# Shaping a nanobody against a SnoaL-like protein

The target was a SnoaL-like domain-containing protein from Actinomycetota.

Target sequence: MTLSWQDHVAINELLALHGHLCDTGALDRLDEVFTDDIAYDVTDFGFGVLRGLAANRDAALALGEGNPVGHHITNVILTEQAPGRVHARSKGIGITTDGTCGSATYDDTVVHGEKGWRISERIVRARRVPLHG

Starting nanobody, numbered sequentially along the chain: QVQLVESGGGVVQPGRSLRLSCAASGFTSSIEIMGWYRQAPGKQRELVARILLFFGVVNYADSVKGRFTISRDNSKNTMYLQMNSLKPEDTAVYYCAAGNLQSPPDEFDHWGQGTQVTVSS

Structure prediction before any mutation:
Amino acid sequence: MTLSWQDHVAINELLALHGHLCDTGALDRLDEVFTDDIAYDVTDFGFGVLRGLAANRDAALALGEGNPVGHHITNVILTEQAPGRVHARSKGIGITTDGTCGSATYDDTVVHGEKGWRISERIVRARRVPLHG
Amino acid sequence: QVQLVESGGGVVQPGRSLRLSCAASGFTSSIEIMGWYRQAPGKQRELVARILLFFGVVNYADSVKGRFTISRDNSKNTMYLQMNSLKPEDTAVYYCAAGNLQSPPDEFDHWGQGTQVTVSS
């Protein structure tokens, strides 16, 4: 089954919305991006799994003025795994106020529910070796 | 090439607050993770708090959750530890640490000299 172009656009906008909500501090709207039971897995970085909307809101607020000023999603590839379940691979890029940046790979499970598409799991992994393979 | 200098330690009564600072200098663009560790006499060094800088993720030891807050001012290359509701068991030398993600967690390449925090009546 091929993902519709409407669903493809909706999921791309969903991924982008997360970055905009973080940039603007509109973290009371994270339920527009994540399911209530979101598992935001930062174990590859040694930070474990942030479960639920409250934990993710608290983590996004944790650094105050030290938080990244730019949260970007790029290089999105969507693969339908089943009706209403999509795997999204993308790059997350954080940009700090001094202009430095970090990059990670996101592997997301995106599910269709009563309120539309939402991310139910995000696995964040570092890329540590260039040109590997 | 990275130097870390802690400040803000001292002697305080239980229930009071202190704010520690860690100023980073040198080749700081290689830093991806920073943290605070502490070591009481006769004990092993333990995690207090750490930050994944480019993604804003913070991790606290259970013993300090709700009382301590880690933060960073990127314009000054300075990390802070706000320590509220201090207890005698918080007495320790506090170390700032920094590194990159090539090393396992808690194996930081750069450490400060430490600053003493003493909580006593």

All structures and effects on binding described here were computed predictions, not measurements.

## CDR2 and the target's phenylalanines

Trial 1 made L52I and V57I in the starting nanobody, the initial parent sequence. Binder L52 had rested against target F45 and F47, and binder V57 against target F47. Under these mutations, predicted binding was essentially unaffected, and the parent sequence was kept. The complex could not be modelled reliably, although keeping both side chains aliphatic may explain the tolerance.

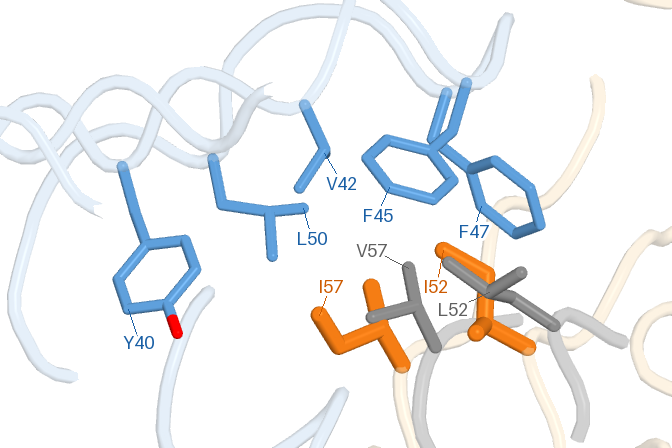
Binder mutations L52I and V57I, with old side chains in gray, new ones in orange, and target residues including V42, F45 and F47 in blue. Only one of the repeated predictions is pictured each time, with dashes for its possible hydrogen bonds; the text counts only contacts that most of the models share.

Trial 2 combined R50Y and L52V. Binder R50 had hydrogen-bonded to the backbone of target G46 and, like binder L52, leaned on target F47. With this pair, the binder was predicted to bind less avidly, so neither was kept. No dependable pose emerged, but tyrosine may have failed to replace the flexible arginine, or valine may have been too short.

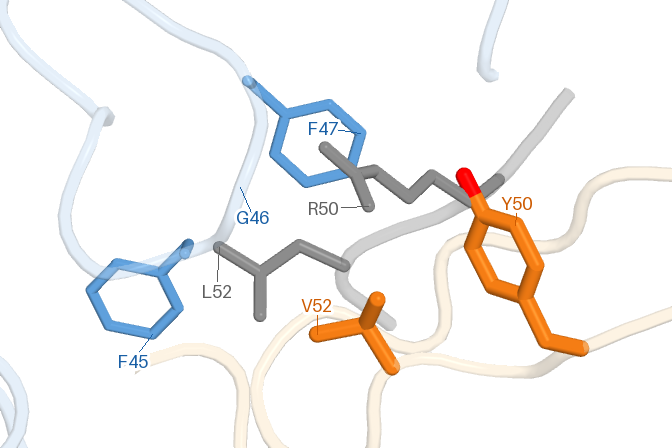
Binder mutations R50Y and L52V beside target F45, G46 and F47.

Trial 3 introduced F55N and G56Q. Binder F55 had covered target G92, G102, S103 and A104, while binder G56 grazed target L63, N67, P68 and nearby residues. Predicted affinity stood below that of the parent sequence, which was retained. The binding geometry was uncertain; lost nonpolar surface and crowding at the former glycine were both plausible causes.

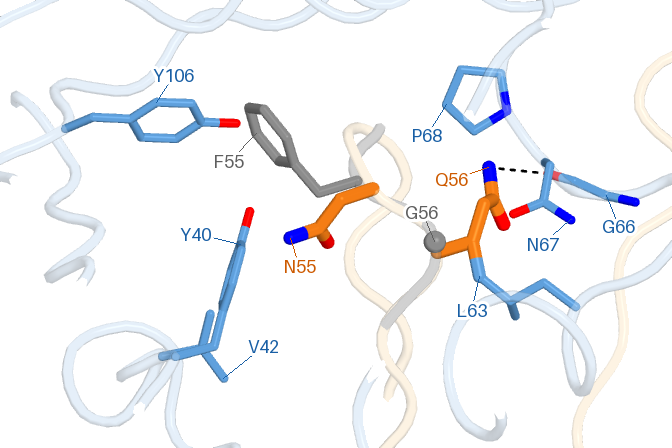
Binder mutations F55N and G56Q near target L63, N67, P68 and Y106.

Trial 4 made F55L and V57L, replacing the binder's ring on the target strands and its valine against target F47. Under these mutations, predicted binding was far better, and both entered the parent sequence. Binder L57 reached target V42 as well as F47, whereas binder L55 only brushed target P68, Y106 and V124. Binder F54 shifted away from target T96, T100 and C101 and onto F45, G94 and S103. The smaller residue at 55 may have freed room for that ring while the longer one at 57 extended the hydrophobic contact, but neither was tested alone.

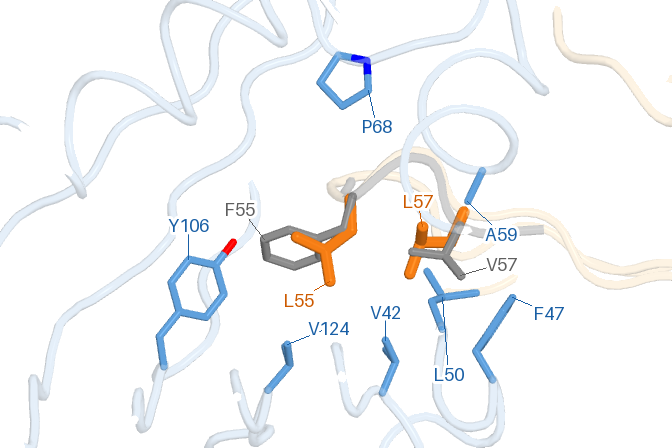
Binder mutations F55L and V57L among target V42, F47, P68, Y106 and V124.

## The CDR2 tip and its flanks

Trial 5 tested F54Q alone. Binder F54 had lain against target F45, G94, G102, S103 and A104. With glutamine there, the binder was expected to bind far less avidly, and the mutation was dropped. The mutant could not be placed with confidence. Glycines leave a strand's backbone exposed, and a flat aromatic ring probably covered that surface much better than a flexible polar amide.

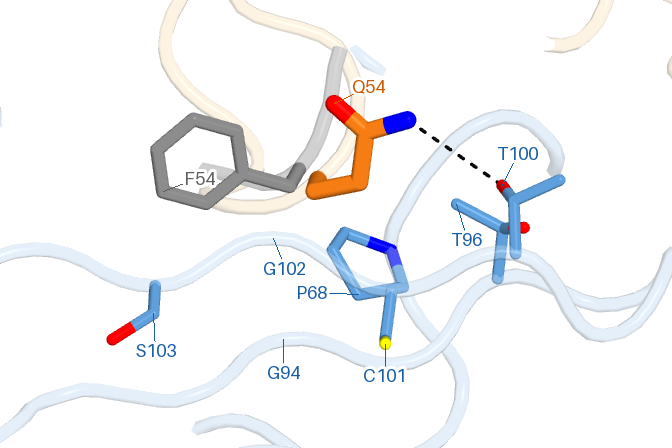
Binder mutation F54Q near target G94, G102 and S103.

Trial 6 paired I33V with L57I. Binder I33 had made only glancing contact with target F45, while binder L57 sat against target V42 and F47. Computed affinity fell below that of the parent sequence, and the pair was discarded. Binder I57 kept both partners, V33 skimmed target F47, and binder N74 gained a hydrogen bond to target T97. These contacts did not explain the decline.

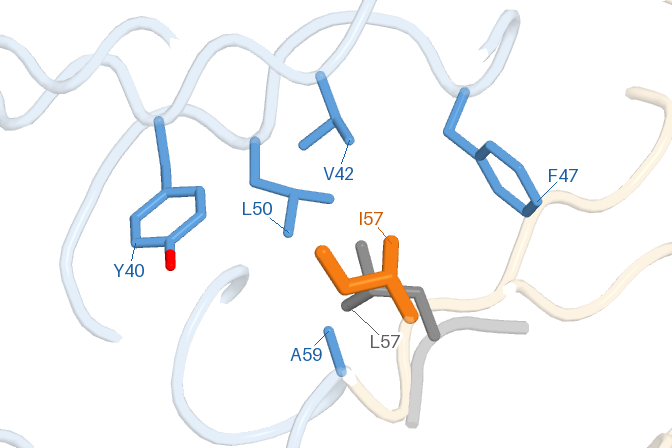
Binder mutation L57I beside target V42 and F47.

Trial 7 made I51W and F54S. Binder I51 had touched L63 on a target helix, and binder F54 had spanned target F45 and the strands. Under these mutations, modelled binding was worse, and neither was kept. Binder W51 contacted target L63 and G66. Binder S54 met target G94 and C101 and hydrogen-bonded to the G102 backbone, but did not reach F45. The new bond may not have repaid the missing ring, though the bulky tryptophan could also have contributed.

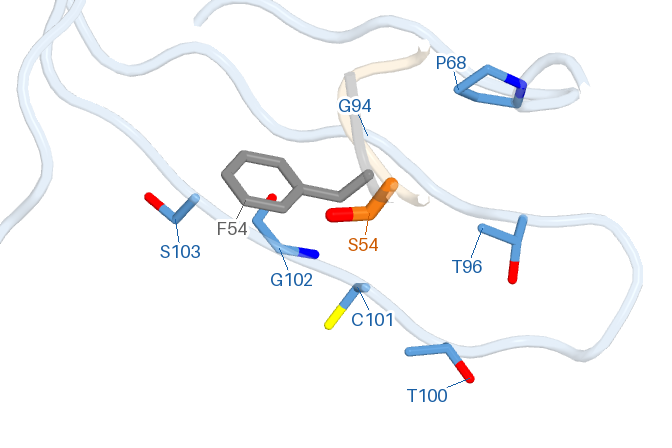
Binder mutation F54S near target G94, C101 and G102.

Trial 8 tested L53R, at a binder leucine that had scarcely reached target P68 and T96. With arginine, the binder was predicted to bind more avidly, and L53R joined the parent sequence. Binder R53 formed a salt bridge with target D98 and hydrogen bonds to target T96 and T100. Elsewhere, binder N74 bonded to target T97 and binder L101 met target G102, while binder V58 left target A62. A long, positively charged side chain probably suited this polar, acidic loop, where leucine had offered no hydrogen-bonding group.

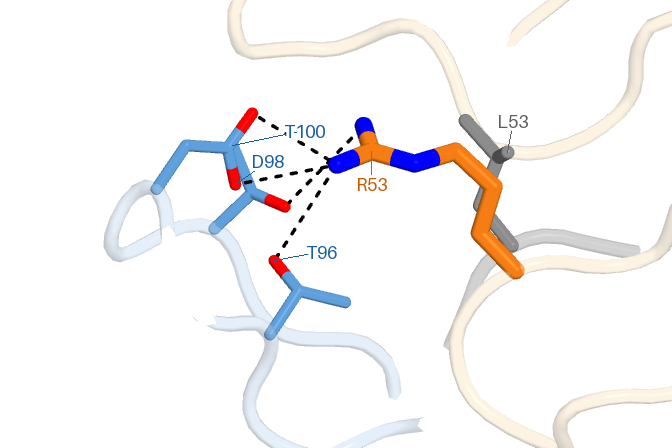
Binder mutation L53R beside target T96, D98 and T100.

## The target's loops, helices and strands

Trial 9 combined R50S and N59I. Both original binder residues had hydrogen-bonded to the backbone of target G46 and lain against target F47. Predicted affinity stood below that of the parent sequence, which stayed unchanged. Both replacements still touched target F47, and I59 added target L50, but both bonds to G46 vanished. Binder R53 also lost its threonine bonds. Added nonpolar contact apparently could not make up for the lost polar interactions.

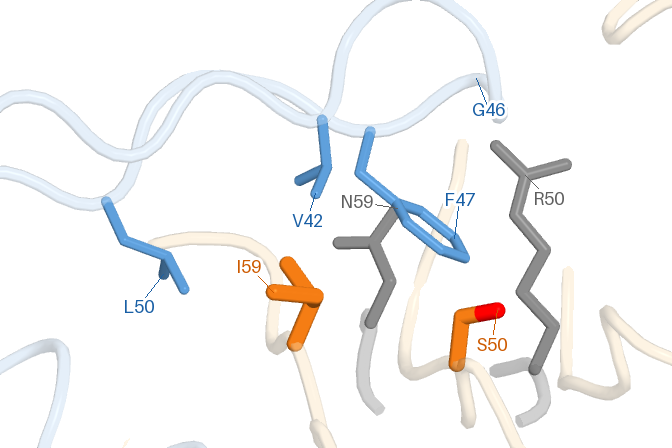
Binder mutations R50S and N59I near target G46, F47 and L50.

Trial 10 made F54V and Q102P, removing the binder's ring from target F45 and the strands, and its glutamine from target R128. Under this pair, computed binding was worse, and both were set aside. Binder V54 reached only target G94, C101 and G102, and binder P102 hardly met target R128. Either loss could have mattered, even though binder L55 moved onto target F45.

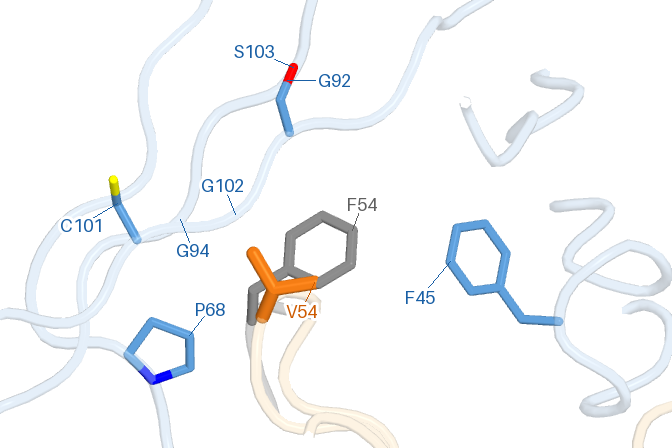
Binder mutation F54V near target F45, G94, C101 and G102.

Trial 11 introduced I51K and L52I, at binder residues that had contacted target L63 and the target F45/F47 pair, respectively. With these mutations, the binder was expected to bind far less avidly, and neither was retained. No reliable complex was obtained. Because L52I had been tolerated in trial 1, a charge beside nonpolar target L63 was a reasonable suspect, but the backgrounds differed and I51K was not isolated.

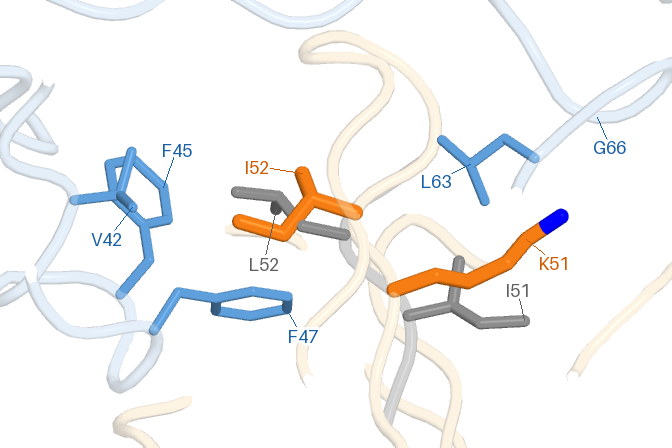
Binder mutations I51K and L52I near target F45, F47 and L63.

Trial 12 paired I51V with S103E. Binder I51 had rested on target L63, and binder S103 had lightly touched target R128. Modelled affinity lay below that of the parent sequence, so the pair was dropped. Binder V51 still met target L63, but binder E103 found no steady partner and binder Q102 lost target R128. A smaller hydrophobic side chain or a disturbed CDR3 might have been responsible; merely placing an acid near an arginine did not produce a salt bridge.

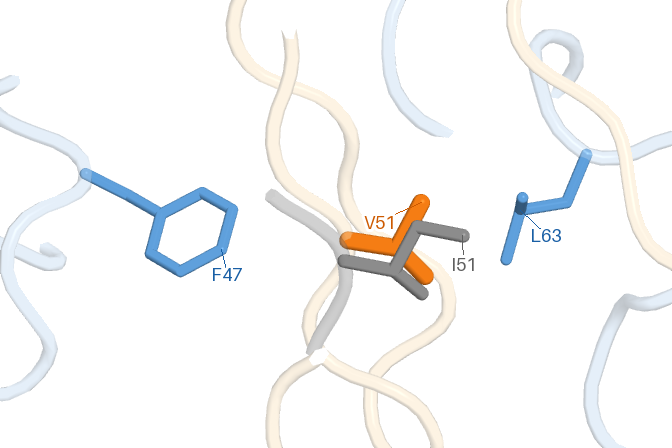
Binder mutation I51V with target F47 and L63.

Trial 13 made E32M and R50H. Binder E32 had skirted target T100, C101 and G102, while binder R50 held target G46 and F47. Under these mutations, predicted binding was worse, and the parent sequence remained. Binder H50 preserved the arginine's contacts, including the backbone hydrogen bond, and M32 settled against target T100 and C101. However, binder R53 lost its bonds to target T96 and T100, so the cost may have been indirect.

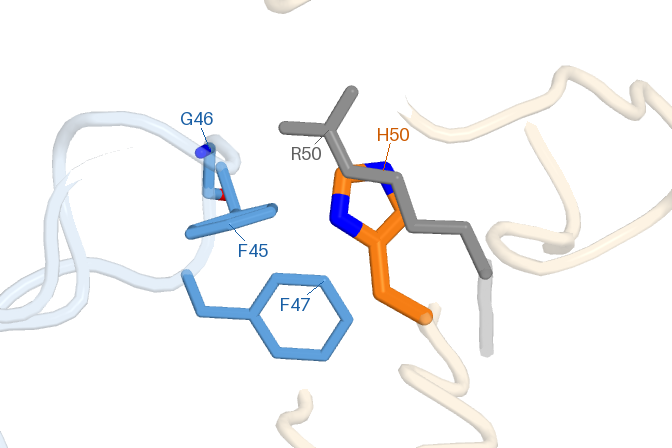
Binder mutation R50H beside target F45, G46 and F47.

Trial 14 tested L52F, enlarging the binder leucine that lay against target F45 and F47. With phenylalanine, the binder was predicted to bind far less avidly, and leucine was retained. Binder F52 touched the same two rings, but binder F54 left target F45 and G94 and returned to T96, T100 and C101, much as in the starting design. The extra bulk probably pushed F54 out of its seat, showing how a mutation could preserve its own contacts yet spoil a neighbour's.

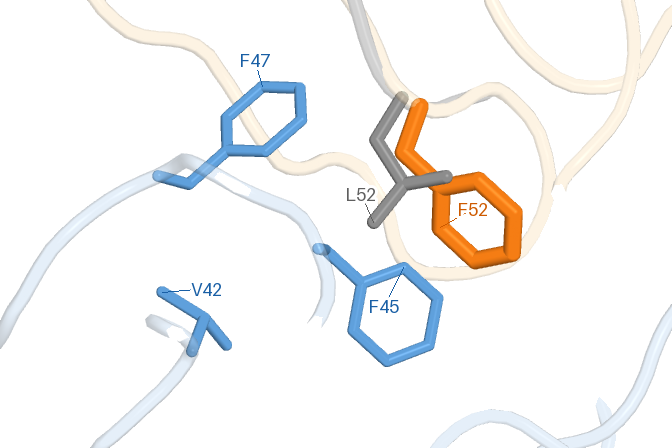
Binder mutation L52F beside target V42, F45 and F47.

Trial 15 combined G56K and N59Y. Binder G56 had lain just within reach of target A59, L63, N67 and P68, while binder N59 bonded to target G46 and touched F47. Computed affinity stood far below that of the parent sequence, and both mutations were discarded. With no trustworthy pose, the cause remained open: lysine may not have fitted the glycine's space, or tyrosine may have broken the backbone bond.

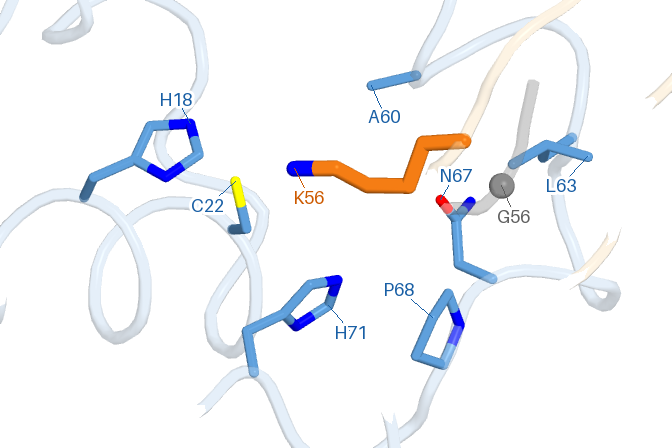
Binder mutation G56K near target L63, N67 and P68.

## CDR1 and CDR3 alongside CDR2

Trial 16 made F54A and P104D. Binder F54 had covered target F45 and the strands, while binder P104 only grazed target R128. Under this pair, modelled binding was worse, and neither was kept. Binder A54 touched just target C101 and G102, and binder D104 made no lasting contact. Loss of the ring was a plausible cause, consistent with the other replacements at 54, although the aspartate's share was unknown.

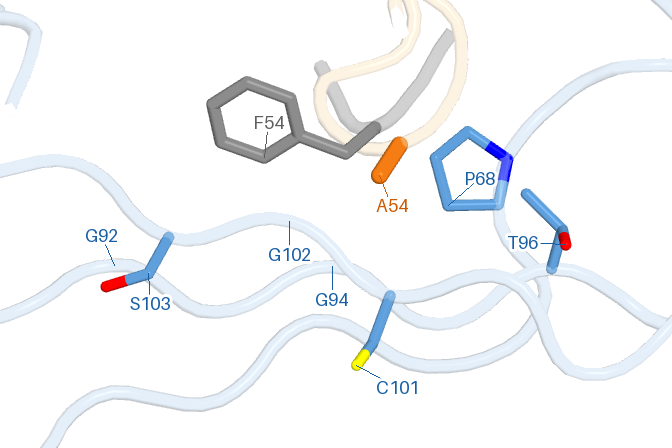
Binder mutation F54A near target G94, C101 and G102.

Trial 17 introduced E32Q and P104E. Binder E32 had made marginal contact with target T100, C101 and G102, as had binder P104 with target R128. With these mutations, the binder was predicted to bind more avidly, and both entered the parent sequence. Binder Q32 hydrogen-bonded to the backbone of target C101. Binder E104 lay against target R128 in a salt bridge, and the backbone of binder S103 bonded to the same arginine, although binder R53 lost its bond to target T100. The amide may have supplied a donor that E32 lacked, and glutamate at 104 may have reached where aspartate had not, but the two effects were not separated.

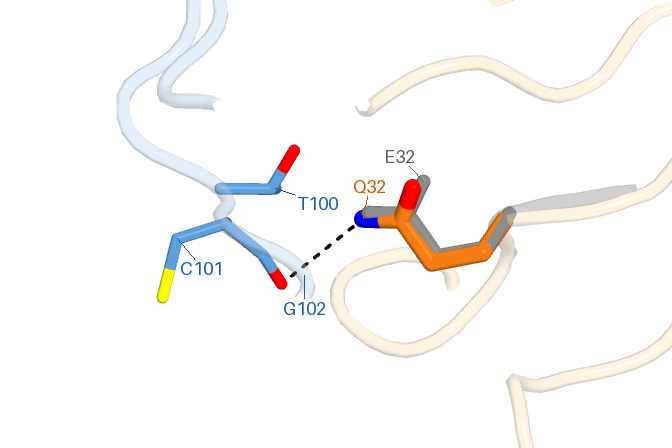
Binder mutation E32Q beside target T100, C101 and G102.

Trial 18 paired R50Y with L52T. Binder R50 had engaged target G46 and F47, and binder L52 had engaged target F45 and F47. Predicted affinity fell far below that of the parent sequence, and the pair was rejected. The pose was unresolved. As in trial 2, tyrosine may have disrupted the backbone bond, while small, polar threonine probably made a poor partner for the aromatic rings.

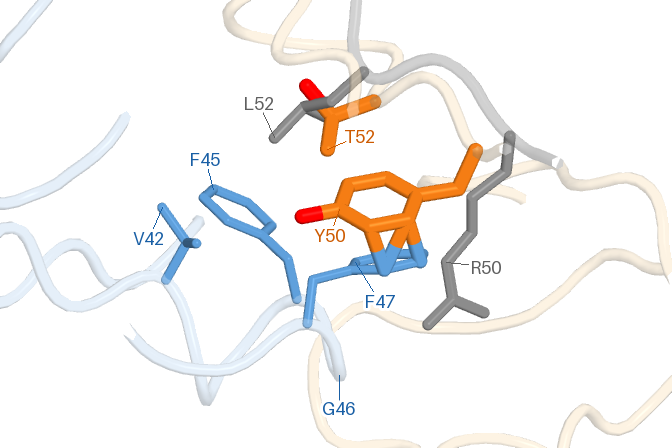
Binder mutations R50Y and L52T near target F45, G46 and F47.

## The interface as a whole

The best design carried E32Q, L53R, F55L, V57L and P104E. Its interface was modelled with confidence, and its predicted binding was far better than that of the starting nanobody.

Final sequence: QVQLVESGGGVVQPGRSLRLSCAASGFTSSIQIMGWYRQAPGKQRELVARILRFLGLVNYADSVKGRFTISRDNSKNTMYLQMNSLKPEDTAVYYCAAGNLQSEPDEFDHWGQGTQVTVSS

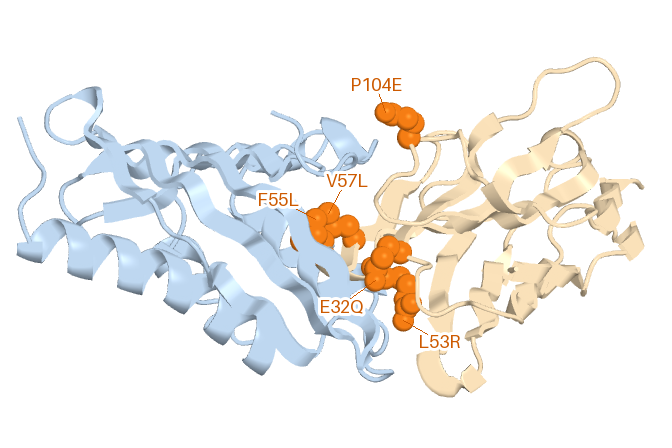
The whole final complex, with the target in pale blue, the binder in pale orange and the side chains that differ from the start as orange spheres.

The predictions favored a closely fitted hydrophobic centre in the binder's CDR2: an aromatic F54 over target F45 and the strand glycines, leucine at 52 against target F45 and F47, and isoleucine at 51 against target L63. Leucines at binder positions 55 and 57 were favored as a pair, with the latter reaching target V42 and F47.

Around that centre, they favored polar side chains with specific partners. Binder R50 and N59 served the backbone of target G46, and binder R53 matched target D98 and T96. Binder Q32 and E104, introduced together, engaged the target's C101 backbone and R128, respectively.

The clearest changes to avoid, each predicted to be very costly on its own, were glutamine in place of the binder's ring at 54 and aromatic bulk at 52. Paired mutations gave less certain warnings against small residues at 54, long side chains at 56, a charge at 51, a polar residue at 52, and replacement of binder R50 or N59.